# Substitutions in a minibinder against a CoA-binding domain-containing protein

The target is a CoA-binding domain-containing protein.

Target sequence: MSAEFADQDVIRRLLNESRTWAFVGLGDNPAREVYDQARLMRQRGKRIIPVHPAAREVLGEKGYASLADVPDASEIDVVGVYRRAAHAGAAVDEAIAVGAKAVWLPLQVIDEAAARRARAAGLDVVMDRCPAVEWALRR

Starting binder: SNLTPAERIEAERQRALEELERRVQDALRKLADKRAEEAAEQGVPPDEYEGPGVTGEMLGAIRSAPEAINAYYDGLLAQL

Co-folded model of the target and the binder:
Amino acid sequence: MSAEFADQDVIRRLLNESRTWAFVGLGDNPAREVYDQARLMRQRGKRIIPVHPAAREVLGEKGYASLADVPDASEIDVVGVYRRAAHAGAAVDEAIAVGAKAVWLPLQVIDEAAARRARAAGLDVVMDRCPAVEWALRR
Amino acid sequence: SNLTPAERIEAERQRALEELERRVQDALRKLADKRAEEAAEQGVPPDEYEGPGVTGEMLGAIRSAPEAINAYYDGLLAQL
């Protein structure tokens, strides 16, 4: 597994300059990793957008059943793909279709073909990295 | 070598930070492997497993390590 999608300058820019993160897989279950990741991003001043089929309000934010349902989806700076690897490709393709600016596949979510499609479409891509860890390393 | 003392110190700092990054990623991979093993032992799909992951204590330690490295090398630069 190459470090092709772990470019330190890309990671730093996405963490520091992003304003809006959509979290695909973010439901109202505080036991899930994605919930903690969203909470931490909110604490850092980011707008978070929960995306989950149940479309529940999460952390005080309106939820949506899909990225396509988000009214300003093209303004999403980063789509966090909190789906297991077998389903990550579909979520990445949805992020491309709505015109999001980047995709971030967290630890153990690896789909190299999808990552290459996103990059070919002009998105920034980070894969197999934890946002909270990358943030902590740079403080 | 042709490096100035300050350039040598900065090269060593960068190498230490890169090694820290590698060790952190290795530890996270081991944590993920342990979680997958625990999920399998409980008969739970990995993406539904609710056992402990990266904790606030781990994040605190990960944040503190670069601070310690940078403080050490800042001290070396101050001695020049």

Every structure and effect described here is a computed prediction, not a measurement.

## Round 1: L28Y + I62M

In the starting binder, Leu28 on helix 1 rests against target Leu107 and Val133, while Ile62 on helix 2 meets target Val133, Ala136 and Leu137. Replacing both is predicted to destabilize the complex greatly, so the start remains the running best. The variant cannot be placed reliably on the target. The shared patch around target Val133 may need closely fitting aliphatic side chains, though either substitution could be responsible.

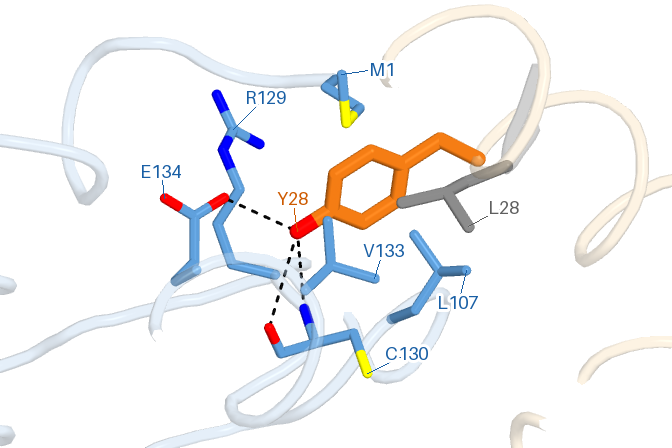
L28Y near target Leu107, Val133 and Glu134, with the old side chain in gray, the new one in orange and target residues in blue. Throughout, dashed lines are the polar contacts of just the one model drawn; the text follows the consensus of the predictions, so the two can differ.

## Round 2: N70Y

Binder Asn70, on helix 2, has no consistent contact with the target. Tyrosine brings a predicted gain, and N70Y joins the running best. The ring lies against target Arg139. It probably spans a gap that asparagine cannot, offering an aromatic face that suits arginine's flat, charged end.

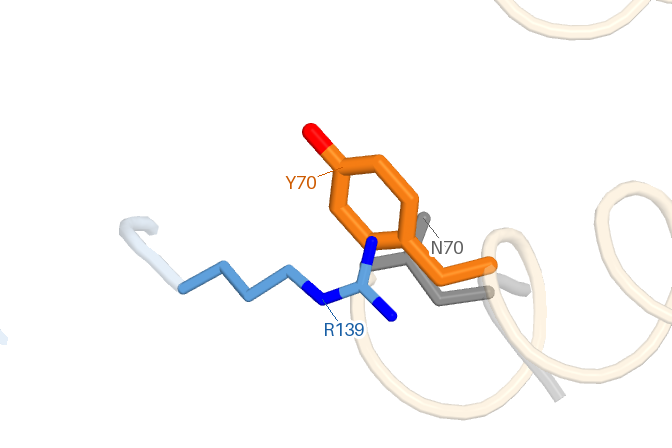
N70Y beside target Arg139.

## Round 3: V24Y

Val24, on binder helix 1, touches target Leu137. The substitution gives a large predicted loss and is dropped. No dependable binding arrangement emerges. A likely explanation is that tyrosine is too bulky for the space valine occupies.

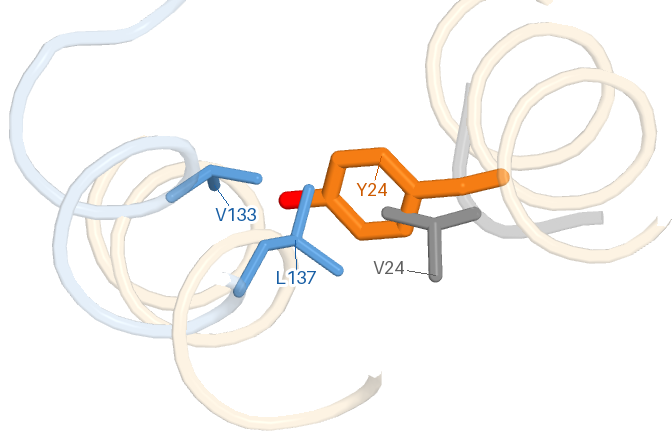
V24Y, overlaid on the earlier design's pose, with target Val133 and Leu137.

## Round 4: A32S + Y70Q

Binder Ala32, on helix 1, sits against target Gln108, and binder Tyr70 against target Arg139. This pair is predicted to destabilize the complex severely, and neither substitution is kept. The binder's placement becomes uncertain. Glutamine removes the ring that helped in round 2, and serine is more polar and less helix-friendly than alanine, but their effects cannot be separated.

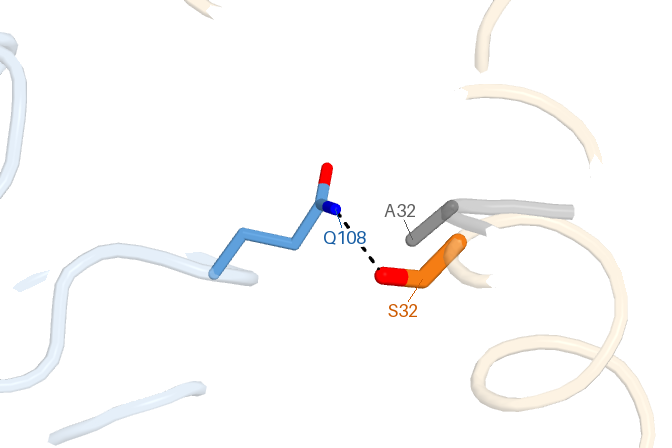
A32S next to target Gln108.

## Round 5: V24R + R63G

Binder Val24 contacts target Leu137. Arg63, on binder helix 2, leans on target Ala136 and hydrogen-bonds to the backbone of target Arg138. A large predicted loss follows, leaving the running best unchanged. There is no trustworthy pose to inspect. Arginine, like tyrosine, may be too large for position 24, while glycine removes the side chain at 63 and could loosen the helix.

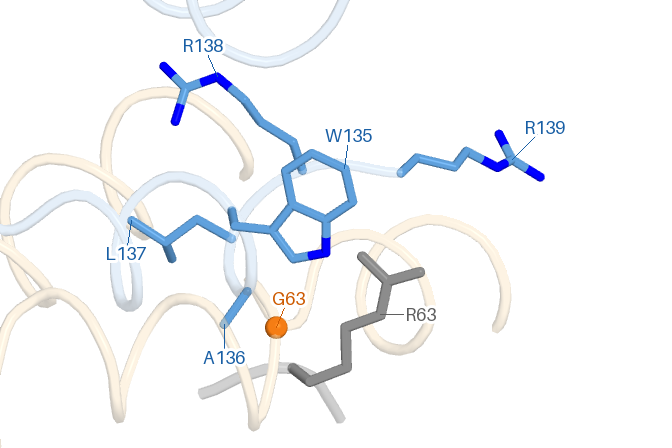
R63G, superimposed on the earlier design's pose, with target residues Trp135 through Arg139.

## Round 6: E21S + E50P

Glu21, on binder helix 1, lies close to target Glu134, another negative charge. Glu50, in the binder's loop, forms a salt bridge with target Arg32. Together the substitutions are predicted to stabilize the complex, and both are carried forward.

Binder Ser21 hydrogen-bonds to target Glu134, and binder Pro50 rests on target Arg84. The binder also shifts: its Glu18 reaches target Gln8, and its Gln25 and Arg29 reach target Leu107. Its Val24, Leu28 and Asp47 lose their packing against target Leu137, Leu107 and Arg84, respectively. Relief of charge repulsion plausibly helps, as might a stiffer loop, but neither is tested alone.

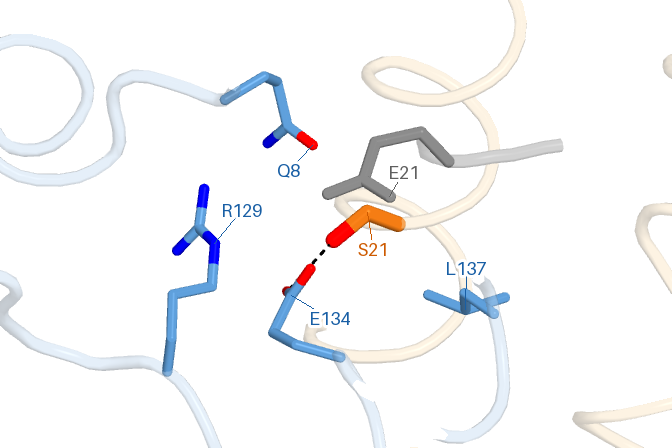
E21S with target Gln8, Arg129, Glu134 and Leu137.

## Round 7: S21N + L59W

Binder Ser21 hydrogen-bonds to target Glu134, and Leu59 on binder helix 2 covers target Ala132 and Val133. Predicted stability is essentially unchanged, so the running best stands. Asn21 keeps the hydrogen bond and also touches target Leu137, while Trp59 keeps leucine's partners. Elsewhere, binder Val24 gains contact with target Val133 as binder Leu28 loses it, among other exchanges. The larger side chains seem to redistribute contacts without a net benefit.

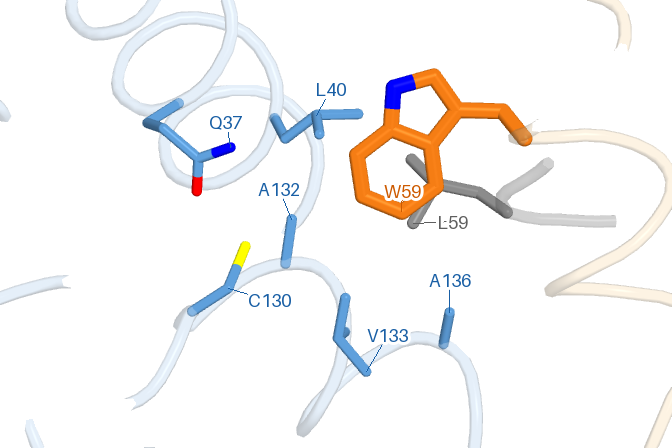
L59W among target Gln37, Leu40, Ala132, Val133 and Ala136.

## Round 8: D33S + L59F

Asp33, on binder helix 1, hydrogen-bonds to target Gln108, and binder Leu59 lies on target Ala132 and Val133. The result is a predicted loss, and the pair is set aside. Ser33 preserves the hydrogen bond, but Phe59 moves over to target Trp135 and Ala136. Size alone is an unlikely cause, since the variant with tryptophan was tolerated. Leaving the original patch may matter, or the cost may come from losing aspartate at 33.

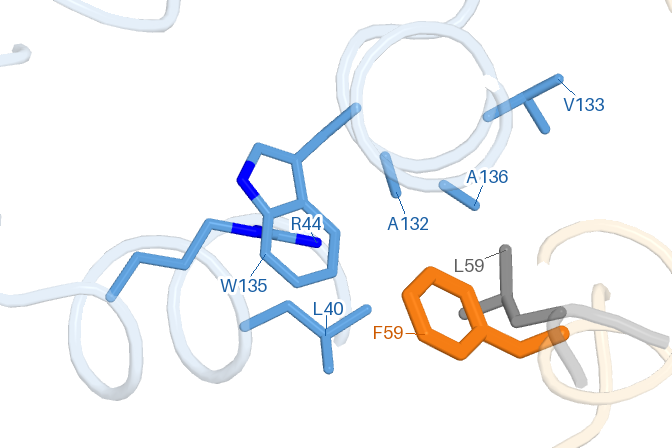
L59F with target Ala132, Val133, Trp135 and Ala136.

## Round 9: P52V

Pro52, in the binder's loop, touches target Glu33 and Leu107. Valine makes little predicted difference and is not adopted. It stays against target Leu107, and its backbone hydrogen-bonds to target Glu33. Unlike proline, valine has a backbone NH to donate, but any benefit may be offset by losses elsewhere, including the bond from binder Ser21 to target Glu134.

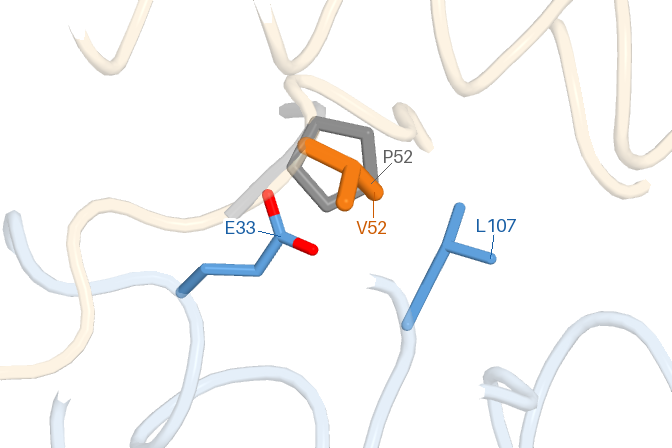
P52V alongside target Glu33 and Leu107.

## Round 10: R29Q + D74Y

Arg29, on binder helix 1, lies against target Leu107 and forms a salt bridge with target Asp128, although the like charge of target Arg129 is close. Asp74, on binder helix 2, pairs with target Arg139. The predicted loss is large, and both original residues stay. The variant finds no reliable position on the target. Removing two salt bridges at once is a plausible cause, with the share of each unknown.

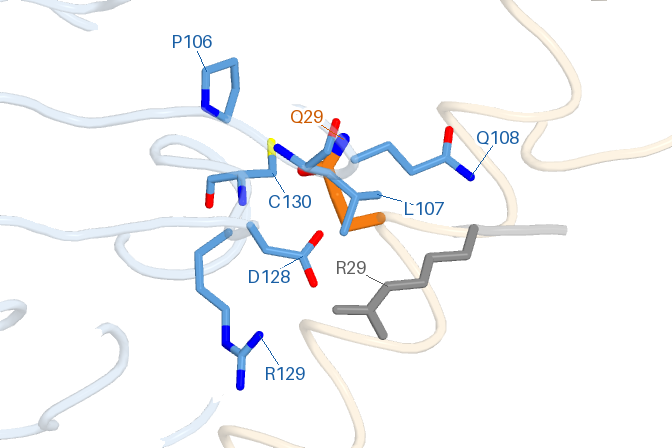
R29Q, laid onto the earlier design's pose, near target Leu107, Asp128 and Arg129.

## Round 11: E18S

Binder Glu18, on helix 1, contacts target Gln8. The substitution is predicted to be roughly neutral, and the running best keeps glutamate. Serine still touches target Gln8, while binder Gln25 moves from target Leu107 toward Cys130 and Val133. Neither length nor charge appears important at position 18.

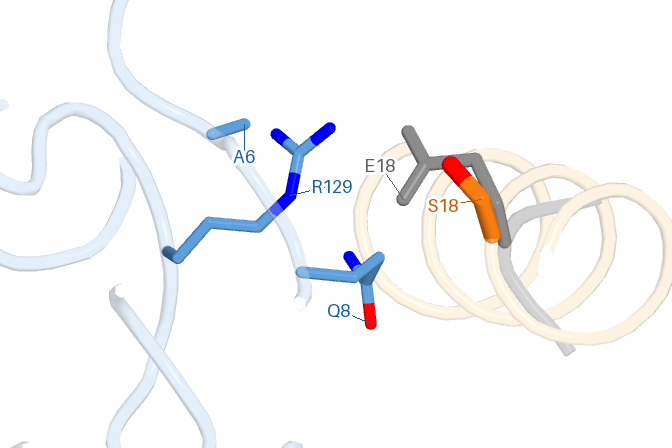
E18S with target Ala6, Gln8 and Arg129.

## Round 12: Q25Y

Gln25, on binder helix 1, touches target Leu107 and Arg129 and hydrogen-bonds to target Glu134. Tyrosine is predicted to stabilize the complex greatly, and Q25Y enters the running best.

Tyr25 retains those interactions, adds packing against target Val133 and Glu134, and hydrogen-bonds to the backbone of target Cys130. The site seems to suit a broad ring with a polar tip, which can cover nonpolar surface while satisfying nearby polar groups. The gain comes even though binder Glu18 leaves target Gln8 and binder Ser21 loses its bond to target Glu134.

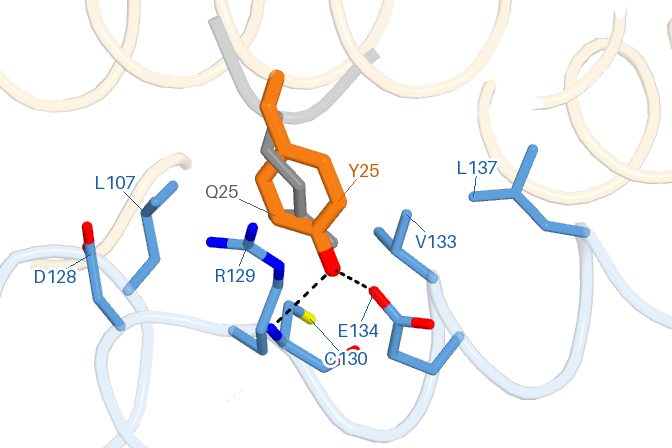
Q25Y amid target Leu107, Arg129, Cys130, Val133 and Glu134.

## Round 13: Y25N + D33H

Binder Tyr25 engages target Leu107, Arg129, Cys130, Val133 and Glu134, and binder Asp33 hydrogen-bonds to target Gln108. Changing both is predicted to destabilize the complex, so the running best holds. Asn25 keeps only the contact with target Arg129 and the bond to Glu134, while His33 merely grazes target Gln108. Losing the ring probably contributes, given round 12, but the missing hydrogen bond at 33 may also count.

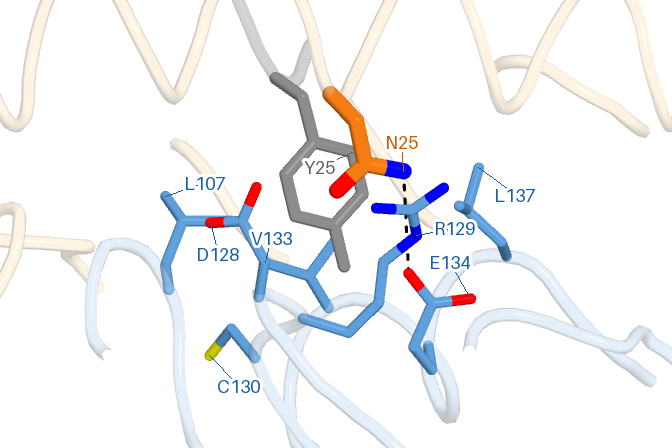
Y25N with target Leu107, Arg129, Cys130, Val133 and Glu134.

## Round 14: E48V + P66A

Glu48, in the binder's loop, lies along target Arg32 and forms a salt bridge with it. Pro66, on binder helix 2, only brushes target Leu137. The pair yields a predicted gain and becomes part of the running best.

Val48 still touches target Arg32, and its backbone bonds to target Arg84, which loses a backbone bond to binder Asp47. Ala66 settles against target Leu137, and binder Arg63 adds a hydrogen bond to the backbone of target Ala136. Removing a proline may let helix 2 sit more snugly, although the loop change could equally account for the gain.

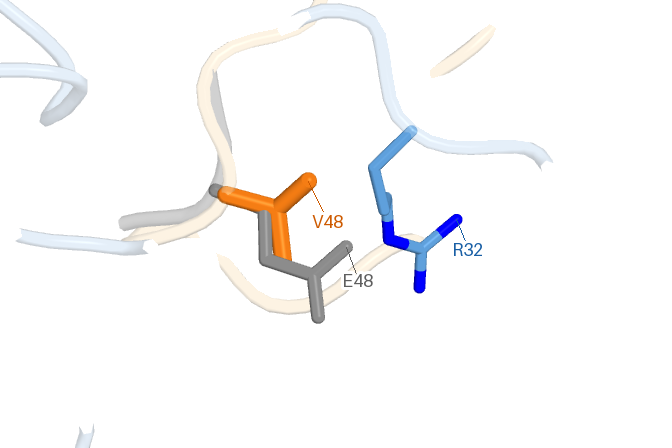
E48V beside target Arg32.

## Round 15: P50V + Y70H

Binder Pro50 rests on target Arg84, and binder Tyr70 on target Arg139. The prediction hardly moves, and neither substitution is retained. Val50 makes only a glancing contact with target Glu33, while His70 stays against target Arg139. Unless opposing effects cancel, proline is dispensable at 50 and a smaller aromatic ring can serve at 70.

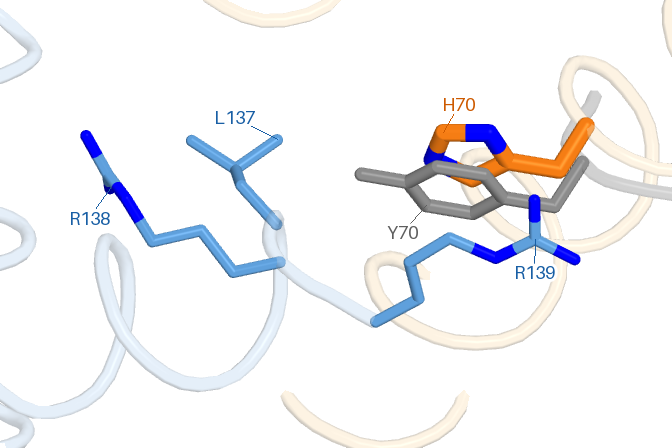
Y70H near target Leu137, Arg138 and Arg139.

## Round 16: G53N

Gly53, in the binder's loop, hydrogen-bonds through its backbone to target Glu33. No appreciable gain or loss is predicted, and glycine stays. Asn53 makes the same bond, which probably explains the tolerance, since it needs no particular side chain. Added contacts from binder Asp47 to target Arg84 and from binder Val54 to target Val133 bring no evident benefit.

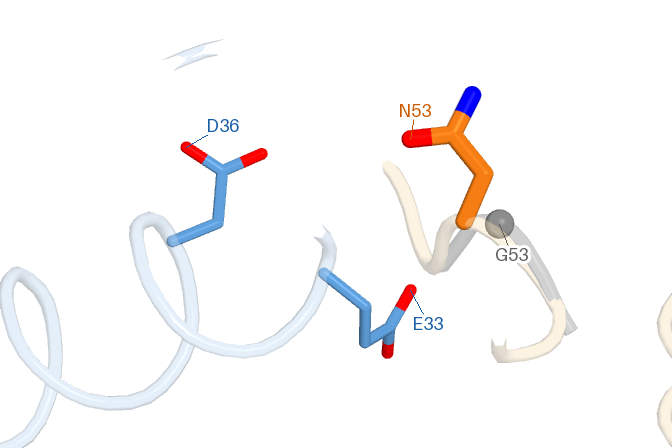
G53N with target Glu33 and Asp36.

## The final design and what the target wants

The best design overall carries E21S + Q25Y + E48V + E50P + P66A + N70Y, a large predicted gain over the start, and its interface is modelled with confidence.

Final binder: SNLTPAERIEAERQRALEELSRRVYDALRKLADKRAEEAAEQGVPPDVYPGPGVTGEMLGAIRSAAEAIYAYYDGLLAQL

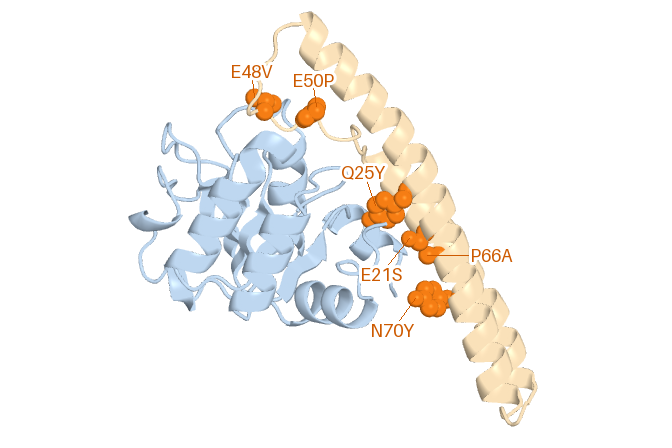
The whole final complex, with the target in pale blue, the binder in pale orange and side chains that differ from the start as orange spheres.

The predictions favor a binder that covers the nonpolar surface formed by target Leu107, Ala132, Val133, Ala136 and Leu137. Tyrosine at binder position 25 has the strongest support, combining broad packing with hydrogen bonds to target Cys130 and Glu134. Aliphatic binder residues Leu28, Leu59, Ile62 and Ala66 extend that cover.

Around this core, the predictions favor an aromatic ring at binder position 70 against target Arg139. Paired substitutions also suggest a neutral polar residue at binder position 21, and keeping binder Arg29, Asp33 and Asp74 opposite target Asp128, Gln108 and Arg139, respectively. The binder's loop holds target Glu33 and Arg84 largely through backbone bonds and tolerates the alternatives tried at 50, 52 and 53. Its Tyr49 is extensively engaged but never varied.

The predictions argue against bulky residues at binder position 24. With less certainty, because the substitutions come in pairs, they also argue against a negative charge beside target Glu134, glycine or proline in the contact stretch of binder helix 2, and changes that disturb the aliphatic fit around target Val133.